Antibody variants against a DUF6415 family protein

The surface covered by this antibody Fv was a largely helical face of a DUF6415 family natural product biosynthesis protein. It combined tryptophans and aliphatic side chains with acidic residues and several arginines.

Target sequence: MDTPLGPEVLVGLLAKMHSWQPFDGDALLDDVAAALDDVAPEAEDIGELTARLSRHLVQLVHIAAAVQAERPDECIARLLAWARPLADAELPADRRESVGHVRRIGWAVDGLLERLVETRSLRAAA

Starting heavy and light variable domains: VH: QVQLVQSGAEVKKPGASVKVSCKAFGYIFLLSLIHWVRQAPGQGLEWVGWIYPRSGVTNYAQKFQGRVTMTRDTSISTAYMELSRLRSDDTAVYYCARADPGFPAFDIWGQGTMVTVSS VL: DIQMTQSPSSVSASVGDRVTIACRASESVNGWFNWYQQRPGKAPQLLIYAASLLQSGVPSRFSGSGSGTDFTLTINSLQPEDFATYYCQQVWELPFTFGGGTKLEIK

A model of the two together, with the target as the first chain:
Amino acid sequence: MDTPLGPEVLVGLLAKMHSWQPFDGDALLDDVAAALDDVAPEAEDIGELTARLSRHLVQLVHIAAAVQAERPDECIARLLAWARPLADAELPADRRESVGHVRRIGWAVDGLLERLVETRSLRAAA
Amino acid sequence: QVQLVQSGAEVKKPGASVKVSCKAFGYIFLLSLIHWVRQAPGQGLEWVGWIYPRSGVTNYAQKFQGRVTMTRDTSISTAYMELSRLRSDDTAVYYCARADPGFPAFDIWGQGTMVTVSS
Amino acid sequence: DIQMTQSPSSVSASVGDRVTIACRASESVNGWFNWYQQRPGKAPQLLIYAASLLQSGVPSRFSGSGSGTDFTLTINSLQPEDFATYYCQQVWELPFTFGGGTKLEIK
Repeated sequence: MDTPLGPEVLVGLLAKMHSWQPFDGDALLDDVAAALDDVAPEAEDIGELTARLSRHLVQLVHIAAAVQAERPDECIARLLAWARPLADAELPADRRESVGHVRRIGWAVDGLLERLVETRSLRAAA
Repeated sequence: QVQLVQSGAEVKKPGASVKVSCKAFGYIFLLSLIHWVRQAPGQGLEWVGWIYPRSGVTNYAQKFQGRVTMTRDTSISTAYMELSRLRSDDTAVYYCARADPGFPAFDIWGQGTMVTVSS
Repeated sequence: DIQMTQSPSSVSASVGDRVTIACRASESVNGWFNWYQQRPGKAPQLLIYAASLLQSGVPSRFSGSGSGTDFTLTINSLQPEDFATYYCQQVWELPFTFGGGTKLEIK
């Protein structure tokens, strides 16, 4: 793939992901952006964002595990190995640590999504 | 085939601004963070910040806050870093780099852009 | 900010030697830690990620170990092409920070 992906191509990929799984790609990517933003989430919002991102991560882990059962990929296996402890971790009580935690979950969600798209592990709805 | 290609060297006077471009090829530009790292002559590496191309959200190292602006044009898969109010100690090679999916390790680097600030 | 202290700042060694480079973080980085190699005049290249995982294409003579605050890069059976500067990096917390570098010279 030498051609850069534009917004229209990304929208098309997200639509295929929705049809393959009950998966809201726009909500996922919006939550990722919130975690990556320079402005940290407010204290009252960070718990909800972390909960949503953790659900996204669990969903992507399940998709990746299903793909691995059908077509093992060494790169996805490595990603799962270090991303799963993140999915299992509890939100730290400390504010600084909780911002770092939610940001790392955001990195994992975004990275796992990118790898699943790169490996064409998403299937057409039709 | 995955690569980042940066704009050419710049010579600037103190007080000016510089804008460096970084064009991405062969991967999903929208979903990978683009980092900027600089290296003064004979010195080590210094992280400047990142941009998330899908949304445009940024994070800058405090040292550069107020002087750096990172942007992108998603239609041409290009990221930009603009550094203003240049000083002689901003003389450095500026690199863009891609974070590996799922782990923030810089697996692809641009070739670097030399910015020289001299009177 | 998490400071990364690299040692030694330079080392001279012979082809075939075993070389060890140390990096210490000012607080735990929980294995969110990378090593880069930079040859003269070139961009850095990822060598090891997540403390111990070799990047694709990196020779098996390179290894990384450590956790928490203390990390080590080891080069077994040093080769002429290993002449370079090596940088550690933590990616646990923003801002991401690099060590000061270790220049490896081949005798």

All structures and effects described here were predicted by a structural model and, though plausible, have not been verified by experiment. Numbering is sequential along each chain. Antibody residues are labelled heavy or light, and all others belong to the target.

At the start, heavy CDR-H2 lay along the target from D26 to D38, while CDR-H1 reached E114 and V117. CDR-H3 and the light chain shared W82 and W107, and CDR-L3 faced R96, R103 and R104. Each variant carried one mutation and was compared with the best design so far, the incumbent.

1. Light E93D, in CDR-L3, improved predicted binding. The glutamate had formed a salt bridge with R96, whereas the aspartate paired with both R96 and R103. The charge was the same, so the shorter side chain probably placed its carboxylate better between the arginines. This variant became the incumbent.

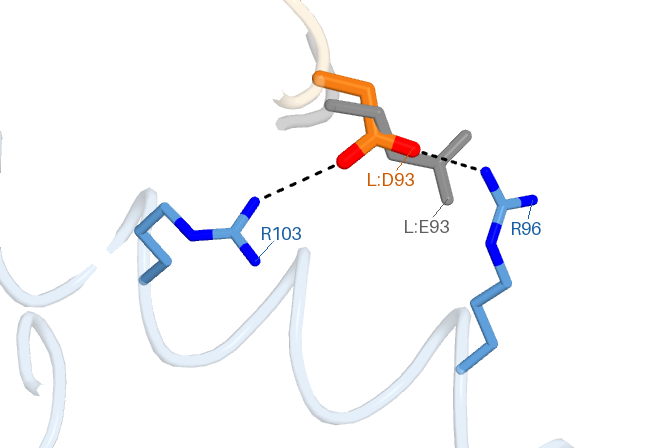
Light E93D beside target R96 and R103, with the old side chain in gray, the new one in orange and target residues in blue. In every panel, a dashed line is a polar contact in that particular model; a bond that most other predictions lack is treated as absent in the text.

2. With light D93R at the same position, predicted binding was greatly reduced. The salt bridges to R96 and R103 disappeared, the new arginine lay against the like-charged R96, and the antibody shifted on the target. A new salt bridge to E97 apparently could not compensate for putting a positive charge into a basic patch. The aspartate stayed.

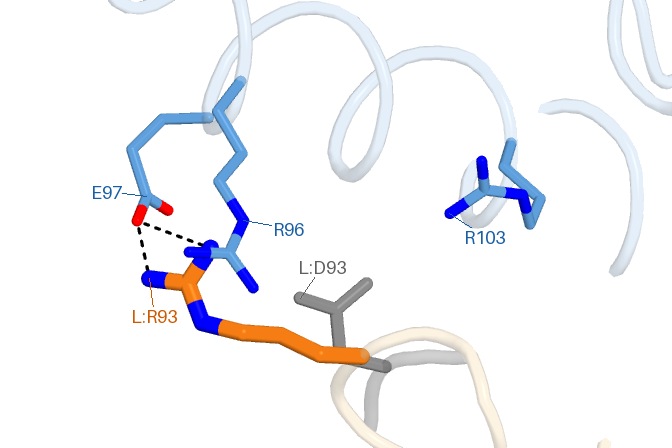
Light D93R with target R96, E97 and R103.

3. Heavy V57T, in CDR-H2, sharply reduced predicted binding. Valine had rested against L36 and D37, but threonine kept only D37, and elsewhere heavy I28 lost touch with V117. Threonine has nearly the shape of valine, with a hydroxyl in place of one methyl, so the result suggested that a nonpolar surface mattered beside L36. The valine was retained.

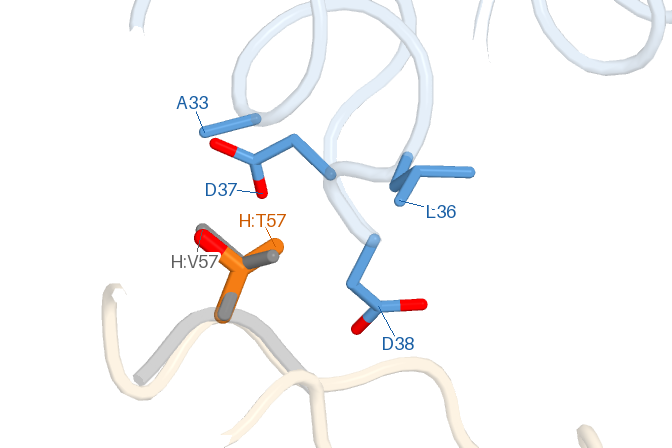
Heavy V57T with target A33, L36, D37 and D38.

4. The CDR-L3 mutation light L94G left predicted binding greatly reduced. Leucine had lain against R103, and with glycine the antibody could not be placed reliably on the target. Glycine both removes a side chain and frees the backbone, and either change might have unsettled the loop facing the arginines. The incumbent stood.

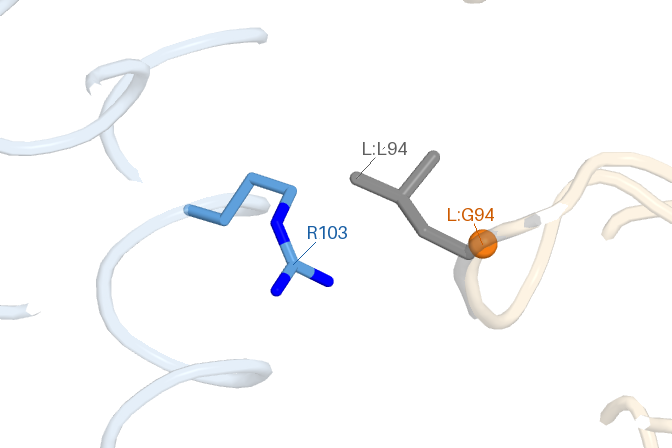
Light L94G, overlaid on the incumbent's pose, with target R103.

5. For heavy P104W, in CDR-H3, predicted binding was reduced by a wide margin. Proline had sat against W107, while the variant gave no dependable arrangement of the complex from which to read new contacts. The bulky indole may have been too large for the space beside W107. The mutation was dropped.

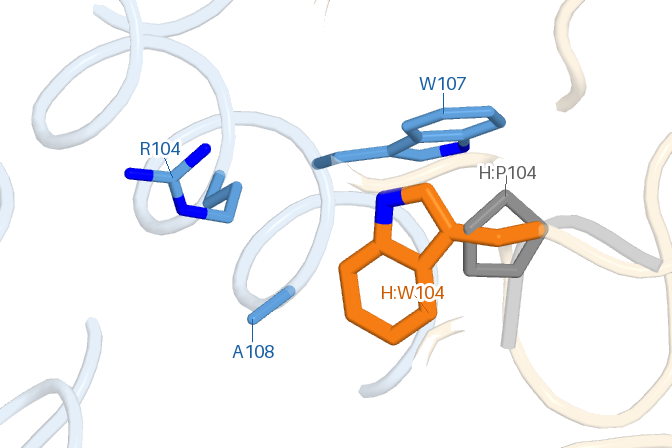
Heavy P104W with target R104, W107 and A108.

6. Light G31D, in CDR-L1, left predicted binding essentially unchanged. Neither glycine nor aspartate made a consistent contact with the target, so the added charge seemingly had no partner to attract or repel. Being in a CDR does not by itself put a residue in the interface. The incumbent kept its glycine.

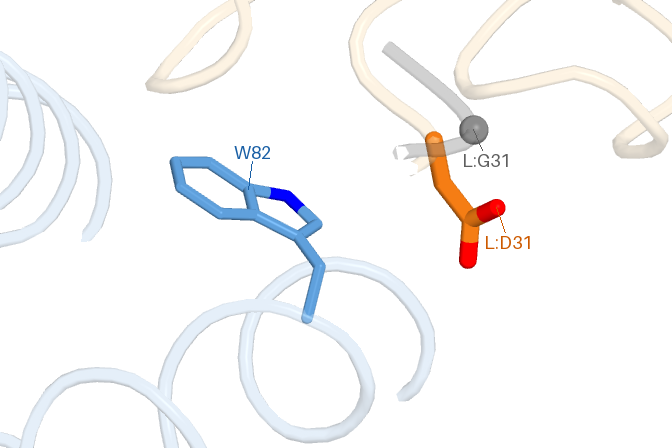
Light G31D with target W82.

7. Heavy L31M, in CDR-H1, reduced predicted binding. Leucine had touched L29 and E114; methionine kept E114 but met L10 in place of L29. Heavy Y52 also stopped packing against D110. The flexible, unbranched side chain may have supported this part of the interface less well than a branched one, and it was not carried forward.

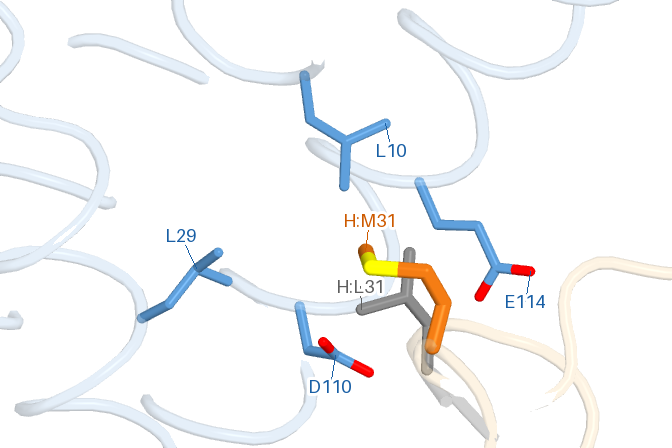
Heavy L31M with target L10, L29, D110 and E114.

8. When heavy Y52W was introduced into CDR-H2, predicted binding was severely reduced. Tyrosine had nestled against V32, A33, L36 and D110 and had hydrogen-bonded to D110. With tryptophan, the position of the antibody became uncertain. The site probably suited the pairing of a compact ring with a terminal hydroxyl, which the larger indole could not reproduce. Tyrosine remained.

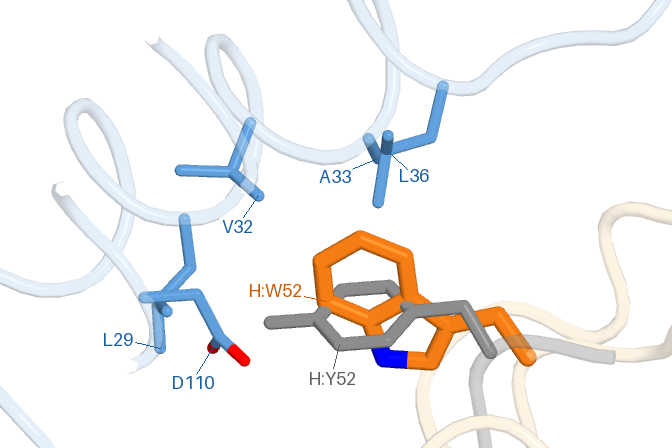
Heavy Y52W with target L29, V32, A33, L36 and D110.

9. After heavy G102A, in CDR-H3, predicted binding was about the same. Glycine had only grazed C75 and L79, whereas alanine made firmer contact with C75 and its backbone hydrogen-bonded to W82. The contacts did not explain why these additions brought no clear benefit. The incumbent was kept.

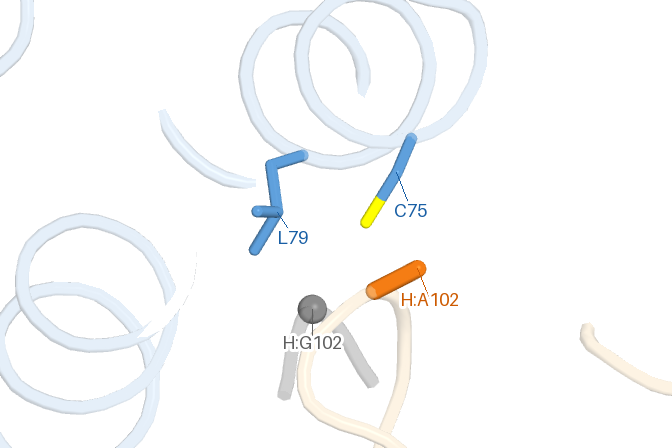
Heavy G102A with target C75 and L79.

10. Heavy R54Y, in CDR-H2, gave improved predicted binding. Arginine had formed salt bridges with D26 and D30 and leaned on L29. Tyrosine gave up the salt bridges, kept the L29 contact and hydrogen-bonded to D30. Exposed salt bridges often contribute little, because water competes for both charges, and a rigid ring may have covered L29 at less cost in flexibility while still offering D30 a partner. The new incumbent carried heavy Y54 along with light D93.

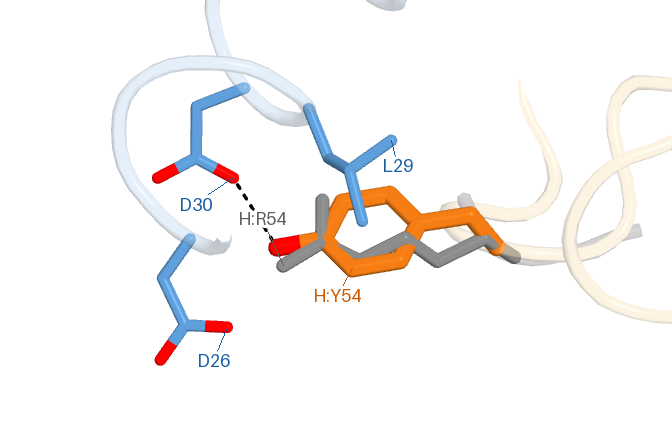
Heavy R54Y with target D26, L29 and D30.

11. With heavy P104Q, in CDR-H3, predicted binding improved. Glutamine lay against W107 as proline had, but its neighbours gained contacts: heavy P101 with D110, and heavy F103 with R78 and L79. Meanwhile heavy W50 lost its hydrogen bond to the L36 backbone, heavy V57 its contact with A33, and light Y49 its packing against R78. Removing the proline ring may have let the loop settle more closely, provided the replacement was slim and flexible, as glutamine is and tryptophan is not. This variant became the incumbent.

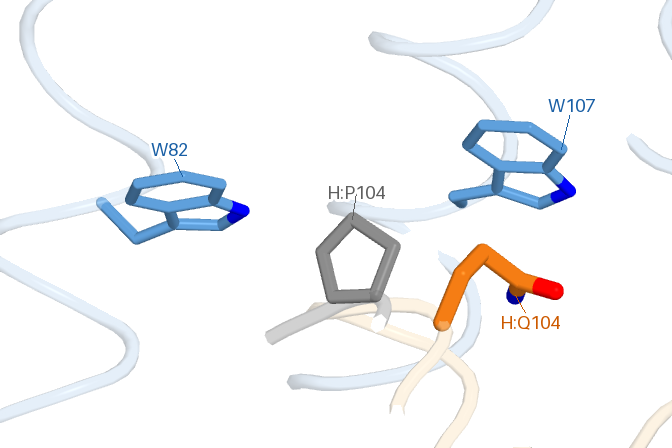
Heavy P104Q with target W82 and W107.

12. Heavy W50E, in CDR-H2, reduced predicted binding drastically. Tryptophan had spanned L36, R103 and W107, and the glutamate variant had no well-defined placement on the target. Although an acid could in principle have paired with R103, the likely effect was to replace a broad packing surface with a charge beside hydrophobic residues. The tryptophan was kept.

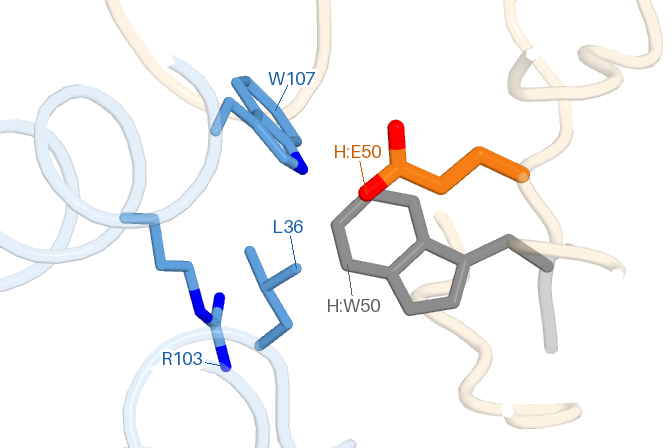
Heavy W50E with target L36, R103 and W107.

13. Light W92Y, in CDR-L3, made no appreciable difference to predicted binding. Both aromatic residues lay against R104 and hydrogen-bonded to it through their backbone, and tyrosine added a further hydrogen bond to the same arginine. The shared interactions presumably mattered more than the identity of the ring. The incumbent was not replaced.

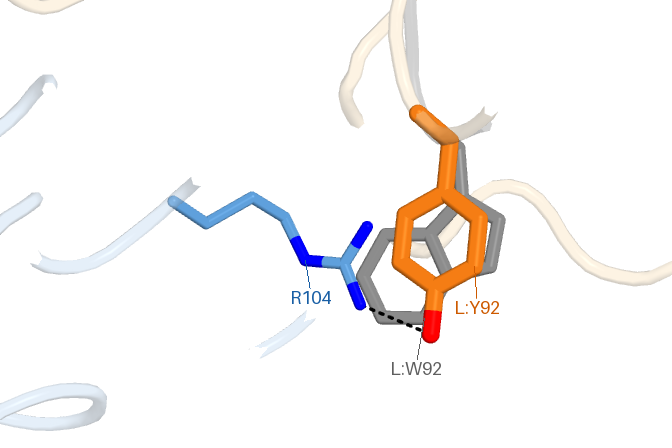
Light W92Y with target R104.

14. For heavy L31I, in CDR-H1, predicted binding was practically unchanged. In this incumbent the leucine touched only E114. Isoleucine touched both L29 and E114, and heavy Y54 gained packing against D30. Taken with the methionine result, this suggested that either branched side chain fitted, and that contact with L29 was not decisive by itself. Leucine stayed.

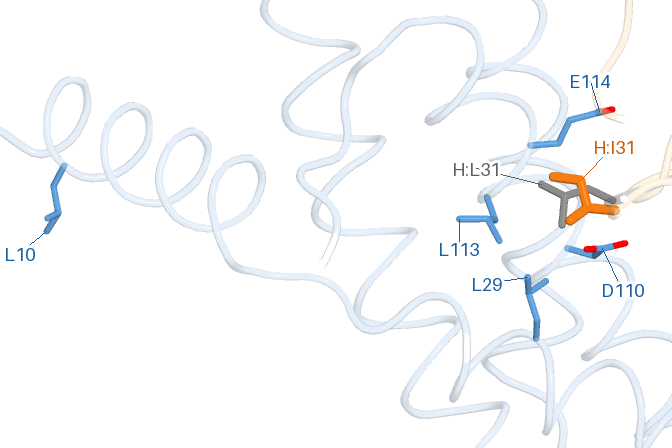
Heavy L31I with target L10, L29, D110, L113 and E114.

The best design overall was variant 11, which combined light E93D, heavy R54Y and heavy P104Q. Its predicted binding was greatly improved over the start, and its interface was modelled with confidence.

Final sequences: VH: QVQLVQSGAEVKKPGASVKVSCKAFGYIFLLSLIHWVRQAPGQGLEWVGWIYPYSGVTNYAQKFQGRVTMTRDTSISTAYMELSRLRSDDTAVYYCARADPGFQAFDIWGQGTMVTVSS VL: DIQMTQSPSSVSASVGDRVTIACRASESVNGWFNWYQQRPGKAPQLLIYAASLLQSGVPSRFSGSGSGTDFTLTINSLQPEDFATYYCQQVWDLPFTFGGGTKLEIK

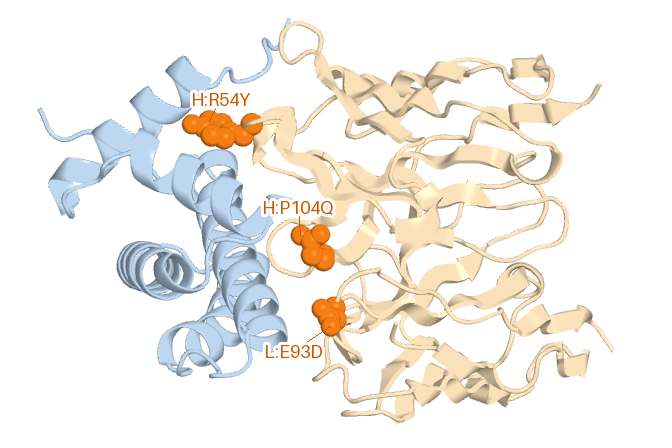
The whole final complex, with the target in pale blue, the antibody in pale orange and side chains that differ from the start as orange spheres.

Taken together, the predictions favored an aromatic and nonpolar CDR-H2 against the target surface around L29 and L36. Heavy W50 supplied a broad ring reaching across to W107, heavy Y52 and Y54 combined packing with hydrogen bonds to D110 and D30 respectively, and heavy V57 offered a small hydrophobic side chain to L36. In CDR-H3, glutamine was the best residue tried at heavy 104, beside W107. In CDR-L3, the predictions favored leucine at light 94, against R103, and a short acid at light 93, which in the final design paired with R96 alone. Heavy S32 and R98 engaged E114, and heavy F103 and light W32 and F96 covered the target tryptophans, although no variant tested these positions.

There was some latitude at heavy 31 for leucine or isoleucine, at heavy 102 for glycine or alanine, at light 92 for tryptophan or tyrosine, and at light 31 for glycine or aspartate. The predictions argued against a positive charge at light 93, glycine at light 94, polar replacements at heavy 50 and 57, methionine at heavy 31, and the bulk of tryptophan at heavy 52 or 104.